Engineer: The target is a SnoaL-like domain-containing protein, and its site is a largely hydrophobic surface formed by helices, strands and loops.

The target sequence is: MSDSQRLWTNYAACWSADPDERLAALGAVAVEDVAYRDPGTEVGGLTELAAYMAGFAGAFPGHRFRIDEVVEHHDRSLARWTQLGEQDEPALAGVSTALHRDGRLADITGFFLPA

The starting binder is a nanobody: QVQLQESGGGLVQAGGSLRLSCAASGRTFSTYFMGWYRQAPGKEREFVATILTENLTKYADSVKGRFTISRDNAKNTVYLQMNSLKPEDTAVYYCAARSYGPSFGPLTDPSSYKYWGQGTQVTVSS

Backbone model:
Amino acid sequence: MSDSQRLWTNYAACWSADPDERLAALGAVAVEDVAYRDPGTEVGGLTELAAYMAGFAGAFPGHRFRIDEVVEHHDRSLARWTQLGEQDEPALAGVSTALHRDGRLADITGFFLPA
Amino acid sequence: QVQLQESGGGLVQAGGSLRLSCAASGRTFSTYFMGWYRQAPGKEREFVATILTENLTKYADSVKGRFTISRDNAKNTVYLQMNSLKPEDTAVYYCAARSYGPSFGPLTDPSSYKYWGQGTQVTVSS
Repeated sequence: MSDSQRLWTNYAACWSADPDERLAALGAVAVEDVAYRDPGTEVGGLTELAAYMAGFAGAFPGHRFRIDEVVEHHDRSLARWTQLGEQDEPALAGVSTALHRDGRLADITGFFLPA
Repeated sequence: QVQLQESGGGLVQAGGSLRLSCAASGRTFSTYFMGWYRQAPGKEREFVATILTENLTKYADSVKGRFTISRDNAKNTVYLQMNSLKPEDTAVYYCAARSYGPSFGPLTDPSSYKYWGQGTQVTVSS
């Protein structure tokens, strides 16, 4: 059963996952040929996206993403999220959209909404 | 064409204050870290401070408590308020910007910043 709220929540957890578990966790929520874009990068496939997530974890130790709201229609969804610091202080907010394929995220685009 | 333009440098006595500004043009930088580096003669460029949001800032230990970084995204501008200035703060101050993403390297590493201004001189006399 695919639930966009659960997909996004599990996807967000990949950004702070243990390195040994990240790729497998990501493969459970995103397709093998997933496309990913945000203002800082464009990557493709599970291996490249997992490496980007590892870069985030290294740059922002103890940070994580919380999914605040998910809406969906047709084969796509939008998630509102907050990056939380080590003491759960809000550091950055944003939105991401995704196309879904086979019950998983297939094409993800992130936007940062500072302030 | 992207440009970062610093202003607000000058001569000030020790214990004094200055406020540096960096106006960005040619693109919106609201999703970038914007920050300040400084370089004294004969020394390597040194990290001073960087900001993405008011809750996501970093300062060099040598300036903590004396310098405050802030930004106004509507004006595409970052500020450095420098209080309790010391002669060792004398340097050319450079504005810099880098993306949030994984081309990151450490926030304190100047090689991780893609855009740079031309610098503004700050001189602190004893």

Analyst: Nothing here is measured, as every structure and every effect on binding comes from a model. Numbering runs sequentially along each chain and follows no antibody scheme. Each trial is compared with the working design, the best one up to that point.

Engineer: Could you tell me whether L52->V, in CDR2, improves the binder's affinity?

Analyst: No, predicted affinity drops. Binder L52 rests against target L92, whereas the valine variant cannot be placed reliably. The shorter side chain, branched close to the backbone, may reach that surface poorly. Leucine stays.

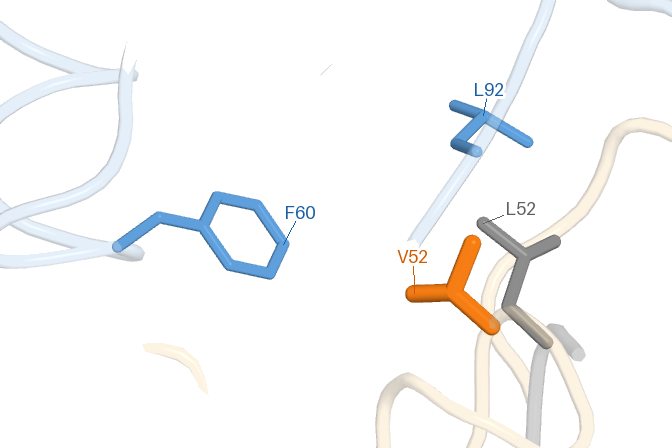
L52->V is shown with the old side chain in gray, the new one in orange, and target F60 and L92 in blue. In every panel, a dashed line is a polar contact in that particular model; the text goes by what most predictions agree on, which may be fewer bonds.

Engineer: Is G101->A, in CDR3, a neutral change as far as binding goes?

Analyst: Yes, it is predicted to be neutral. Glycine only grazes target G40 and Y52, while alanine sits against both. Binder P102 also gains target F60, but binder Y100 loses target F56, so the changes may cancel. The working design keeps glycine.

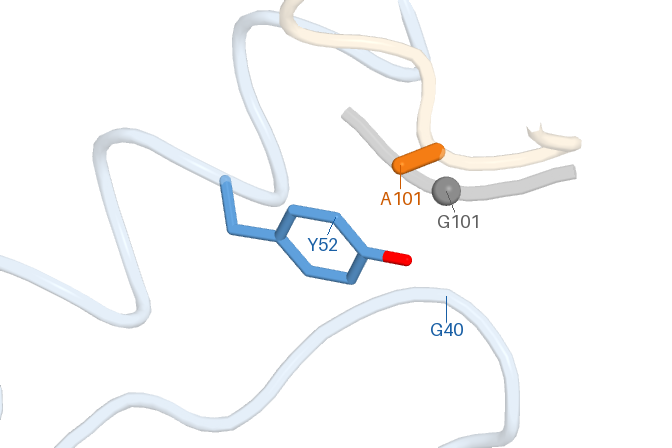
G101->A is shown with target G40 and Y52.

Engineer: Is Y100->H, also in CDR3, harmful or helpful to the complex?

Analyst: Harmful, by prediction. The tyrosine lies among target F56, F60, L92 and F112 and hydrogen-bonds to target Q83. The histidine variant has no dependable pose, and its smaller, more polar ring probably suits these greasy neighbors less well. It is dropped.

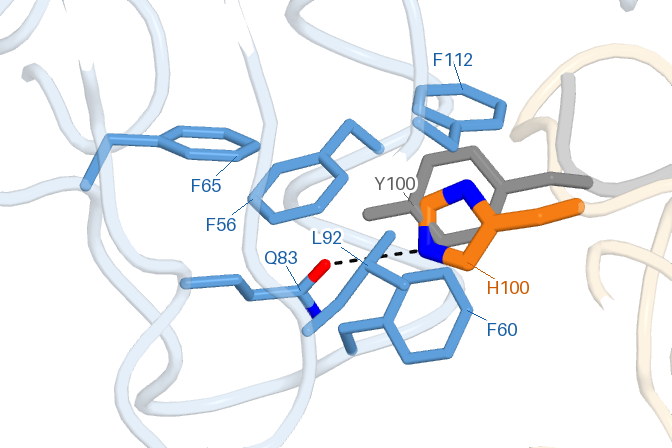
Y100->H is shown among target F56, F60, F65, Q83, L92 and F112.

Engineer: Does S99->K hurt binding?

Analyst: No, predicted binding is essentially unchanged. This CDR3 serine just brushes target G40, so there may be little to lose, though the lysine variant's placement is uncertain. Serine stays.

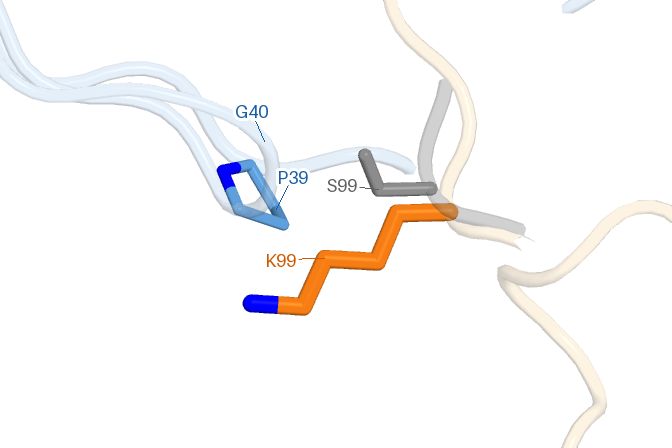
S99->K is shown with target P39 and G40.

Engineer: Judge the F104->H variant: does binding drop?

Analyst: No, it holds steady in the model. This CDR3 phenylalanine has no lasting contact with the target, and histidine only skims target G40, suggesting a peripheral position. The substitution is not kept.

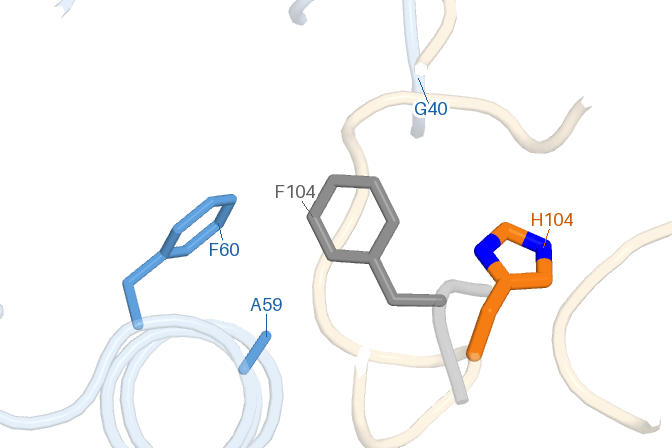
F104->H is shown with target G40, A59 and F60.

Engineer: Does S30->T, in CDR1, leave binding intact?

Analyst: Yes, computed binding is essentially untouched. Serine makes no consistent target contact, and the threonine variant's pose is too uncertain to say whether it adds one. The working design is unchanged.

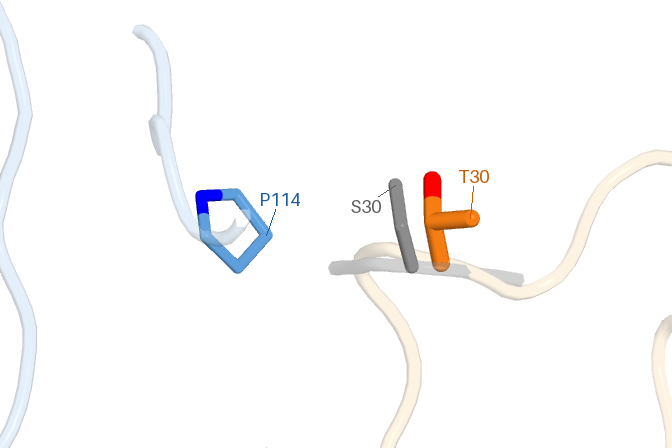
S30->T is shown with target P114.

Engineer: Can you tell me whether G101->L improves affinity?

Analyst: No, affinity is expected to fall. Glycine lightly touches target G40 and Y52, and the leucine variant finds no reliable placement. Since alanine is tolerated, the space probably admits a methyl group but not a bulky side chain. Leucine is set aside.

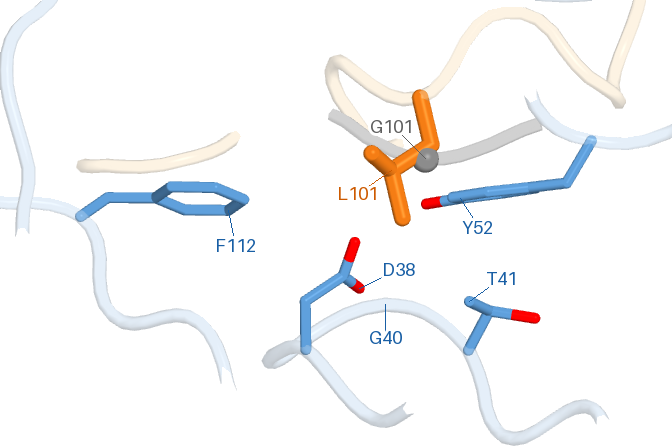
G101->L is shown with target D38, G40, T41, Y52 and F112.

Engineer: Is L56->I, in CDR2, a neutral substitution?

Analyst: No, it is predicted to be detrimental. Binder L56 lies against target F60 and A91, while the isoleucine variant's contacts are unclear. The side chains match in size and are both hydrophobic, so shape is the likely cause. Leucine stays.

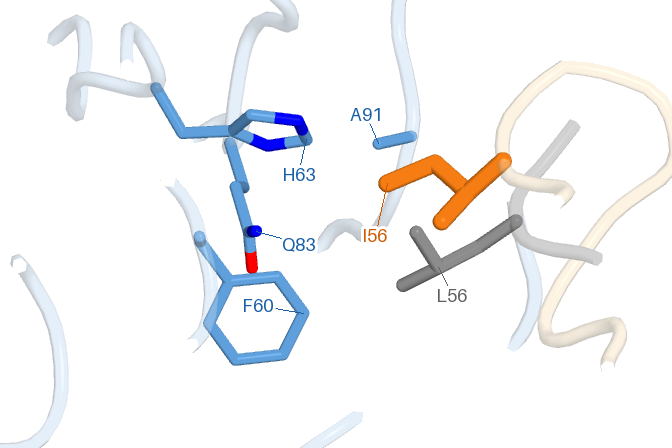
L56->I is shown with target F60, H63, Q83 and A91.

Engineer: Is S30->V harmful or helpful?

Analyst: Neither; it is roughly neutral in the model. Valine meets target P114, where serine has no steady partner, but the added contact brings no evident benefit. It is not carried forward.

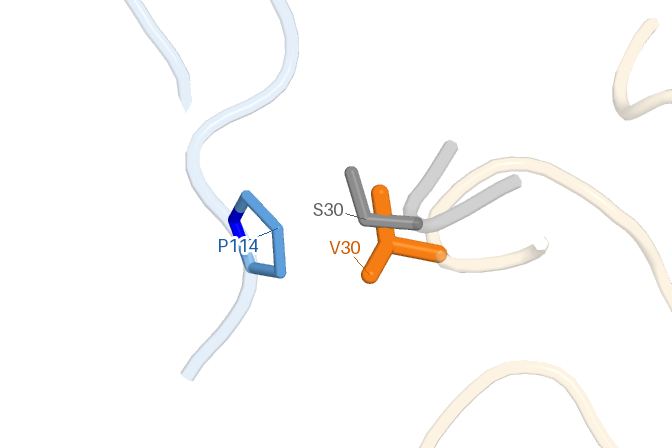
S30->V is shown with target P114.

Engineer: Does Y100->M hurt binding?

Analyst: Yes, it hurts predicted binding. The variant's pose is unresolved, but methionine has neither tyrosine's ring to set against the target's phenylalanines nor a hydroxyl for target Q83. Hydrophobicity alone seems insufficient, and tyrosine stays.

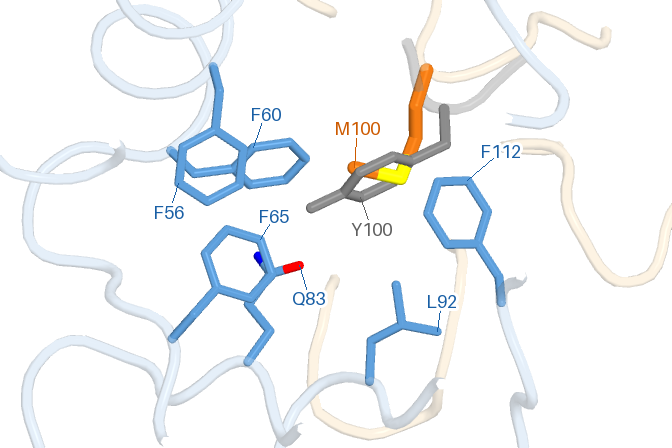
Y100->M is shown among target F56, F60, F65, Q83, L92 and F112.

Engineer: Judge the Y100->W variant: does binding drop?

Analyst: No, predicted binding climbs. Tryptophan keeps target F56, F60, L92 and F112, still hydrogen-bonds to target Q83, and also reaches target Y52 and F65. Elsewhere, binder S103 gains target Y52, and binder L56 loses target F60. The broad indole probably fills this aromatic hollow better than tyrosine, histidine or methionine while still offering a hydrogen-bond donor. W100 enters the working design.

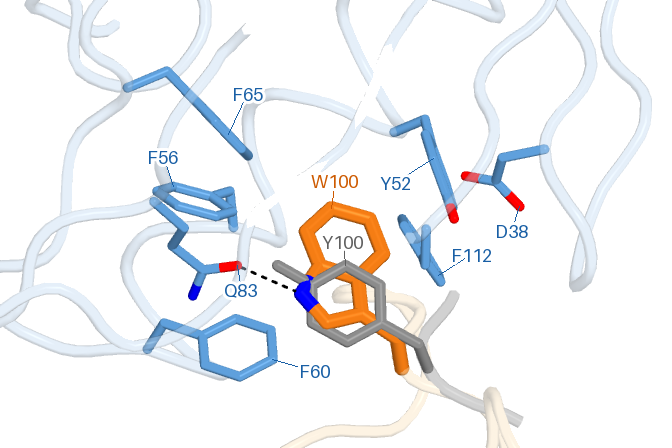
Y100->W is shown among target Y52, F56, F60, F65, Q83 and F112.

Engineer: With W100 in the binder, does G101->A leave binding intact?

Analyst: Yes, and it improves it in the model. Glycine now grazes only target Y52, while alanine's methyl settles against target G40 and Y52. This time no contact is lost elsewhere, which may explain why a substitution that is neutral beside tyrosine helps beside tryptophan. A101 is kept.

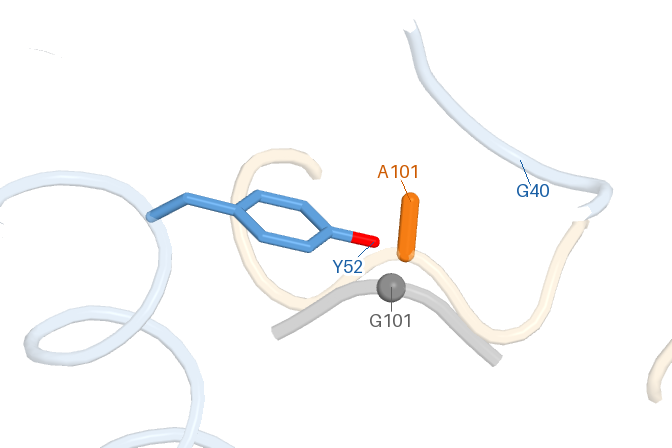
G101->A is shown with target G40 and Y52.

Engineer: Could you say whether T31->Q, in CDR1, improves affinity?

Analyst: No, computed affinity drops. Both side chains contact target P39 and F112, and glutamine even adds a hydrogen bond to the backbone of target F112. These contacts do not explain the loss. Threonine stays.

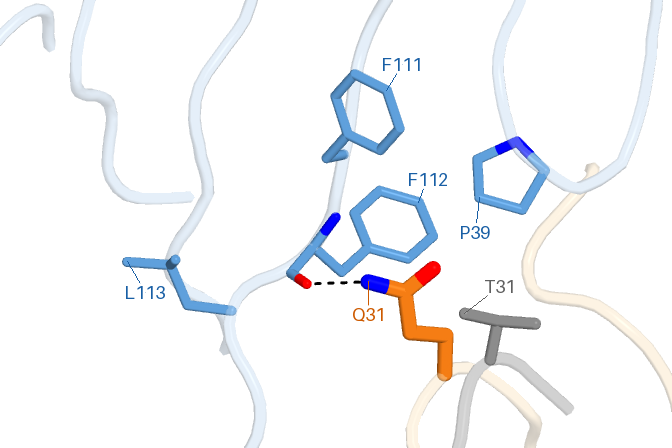
T31->Q is shown with target P39, F111, F112 and L113.

Engineer: Is L107->W, in CDR3, neutral for binding?

Analyst: No, it is predicted to be beneficial. Leucine hardly reaches target F60, whereas tryptophan lies against it and forms a backbone-to-backbone hydrogen bond with target A59. The large ring may hold this part of the loop close enough for the main chains to pair. W107 joins the working design.

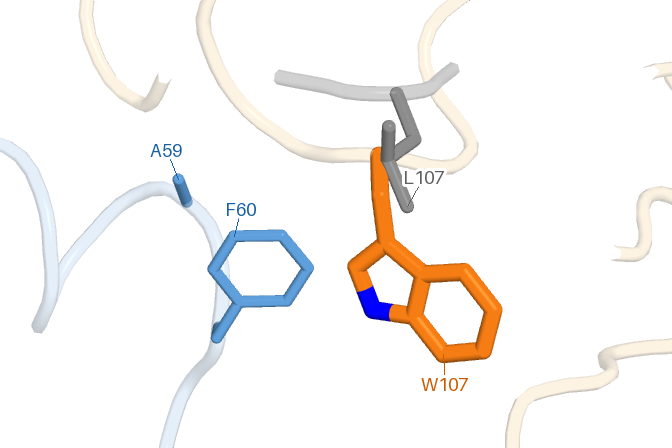
L107->W is shown with target A59 and F60.

Engineer: Is L52->I harmful or helpful to the complex?

Analyst: Harmful, and the predicted loss is large. Leucine contacts target L92, but the isoleucine variant has no trustworthy pose. Like valine, isoleucine branches at the beta carbon, which suggests that this position tolerates bulk near the backbone poorly. It is discarded.

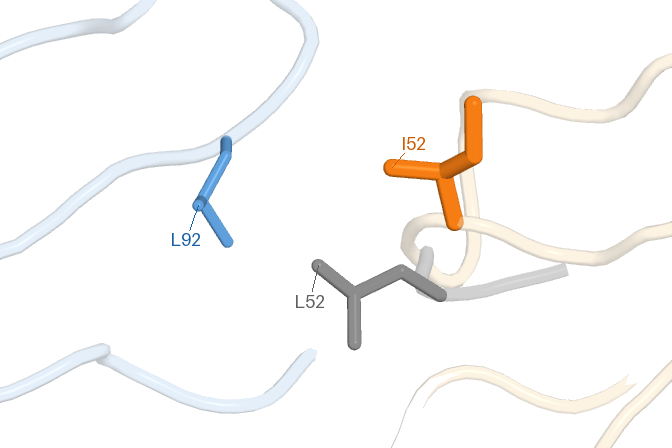
L52->I, laid onto the earlier design's pose, is shown with target L92.

Engineer: Does L52->F hurt binding?

Analyst: No, it is predicted to help. Phenylalanine retains target L92 and extends to target F112. Binder L56 also gains target L92, while binder T31 loses target F112. The ring seems to supply extra hydrophobic reach without the beta branching of valine and isoleucine. F52 is carried forward.

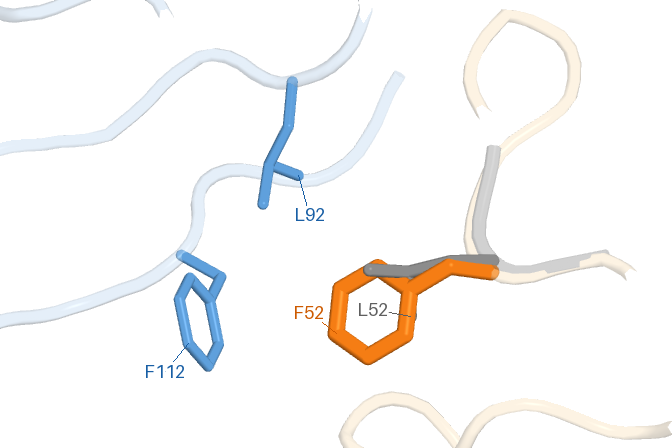
L52->F is shown with target L92 and F112.

Engineer: Judge the F33->W variant, in CDR1: does binding drop?

Analyst: Yes, predicted binding drops sharply. Either ring touches target F60, but binder W100 loses target W15 and F65, and binder L56 trades target L92 for F60. Binder N55 gains a hydrogen bond to the backbone of target P90, and binder W107 gains packing against target A59, apparently without compensating. The larger ring may shift the binder and partly unseat its W100. Phenylalanine stays.

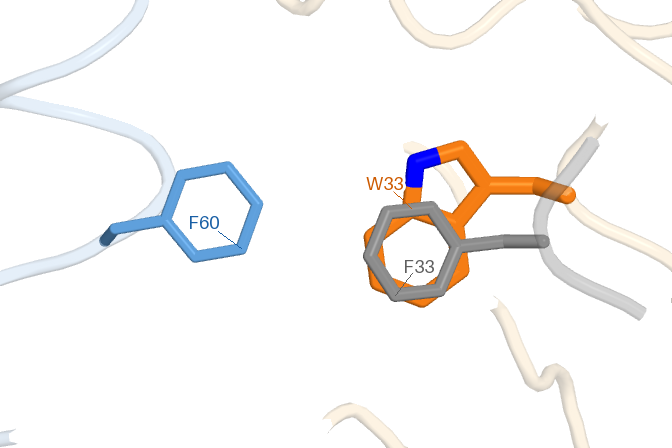
F33->W is shown with target F60.

Engineer: Which design is best overall?

Analyst: It is the one carrying L52->F, Y100->W, G101->A and L107->W. It is predicted to bind far better than the starting nanobody, and its interface is modelled with confidence.

Its sequence is: QVQLQESGGGLVQAGGSLRLSCAASGRTFSTYFMGWYRQAPGKEREFVATIFTENLTKYADSVKGRFTISRDNAKNTVYLQMNSLKPEDTAVYYCAARSWAPSFGPWTDPSSYKYWGQGTQVTVSS

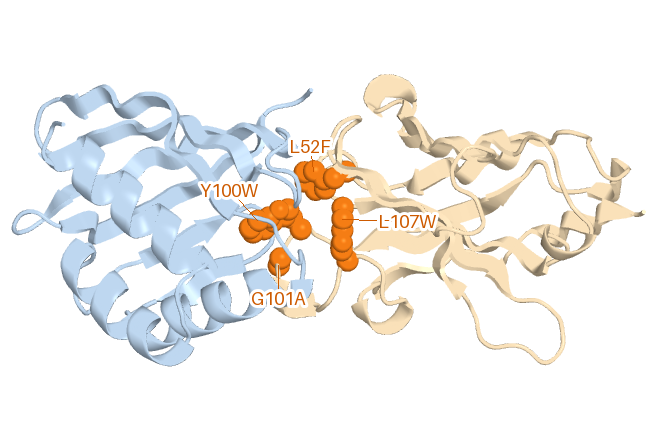
The whole final complex is shown with the target in pale blue, the binder in pale orange, and the side chains that differ from the start as orange spheres.

Engineer: What does this target want from a binder?

Analyst: The predictions favor aromatic side chains fitted to its hydrophobic surface. At the center is tryptophan at binder position 100, which in the final design lies among target W15, F56, F60, F65 and F112 and hydrogen-bonds to Q83. Beside that tryptophan, they favor a small alanine at 101, against target G40 and Y52. They also favor phenylalanine at binder 52, spanning target L92 and F112, and tryptophan at binder 107, against target F60 and H63 with a backbone hydrogen bond to A59.

Around these, binder T31, F33 and L56 each fare better in the model than the one alternative tried. Binder T53, N55 and P102 also make contacts, though no trial varies them, and the substitutions at binder 30, 99 and 104 make little predicted difference.

The predictions argue against beta-branched side chains at binder 52 and 56, histidine or methionine at 100, leucine's bulk at 101, glutamine at 31 and tryptophan at 33. A larger ring appears to help only where there is room for it, and an extra contact or hydrogen bond does not by itself mean better predicted binding.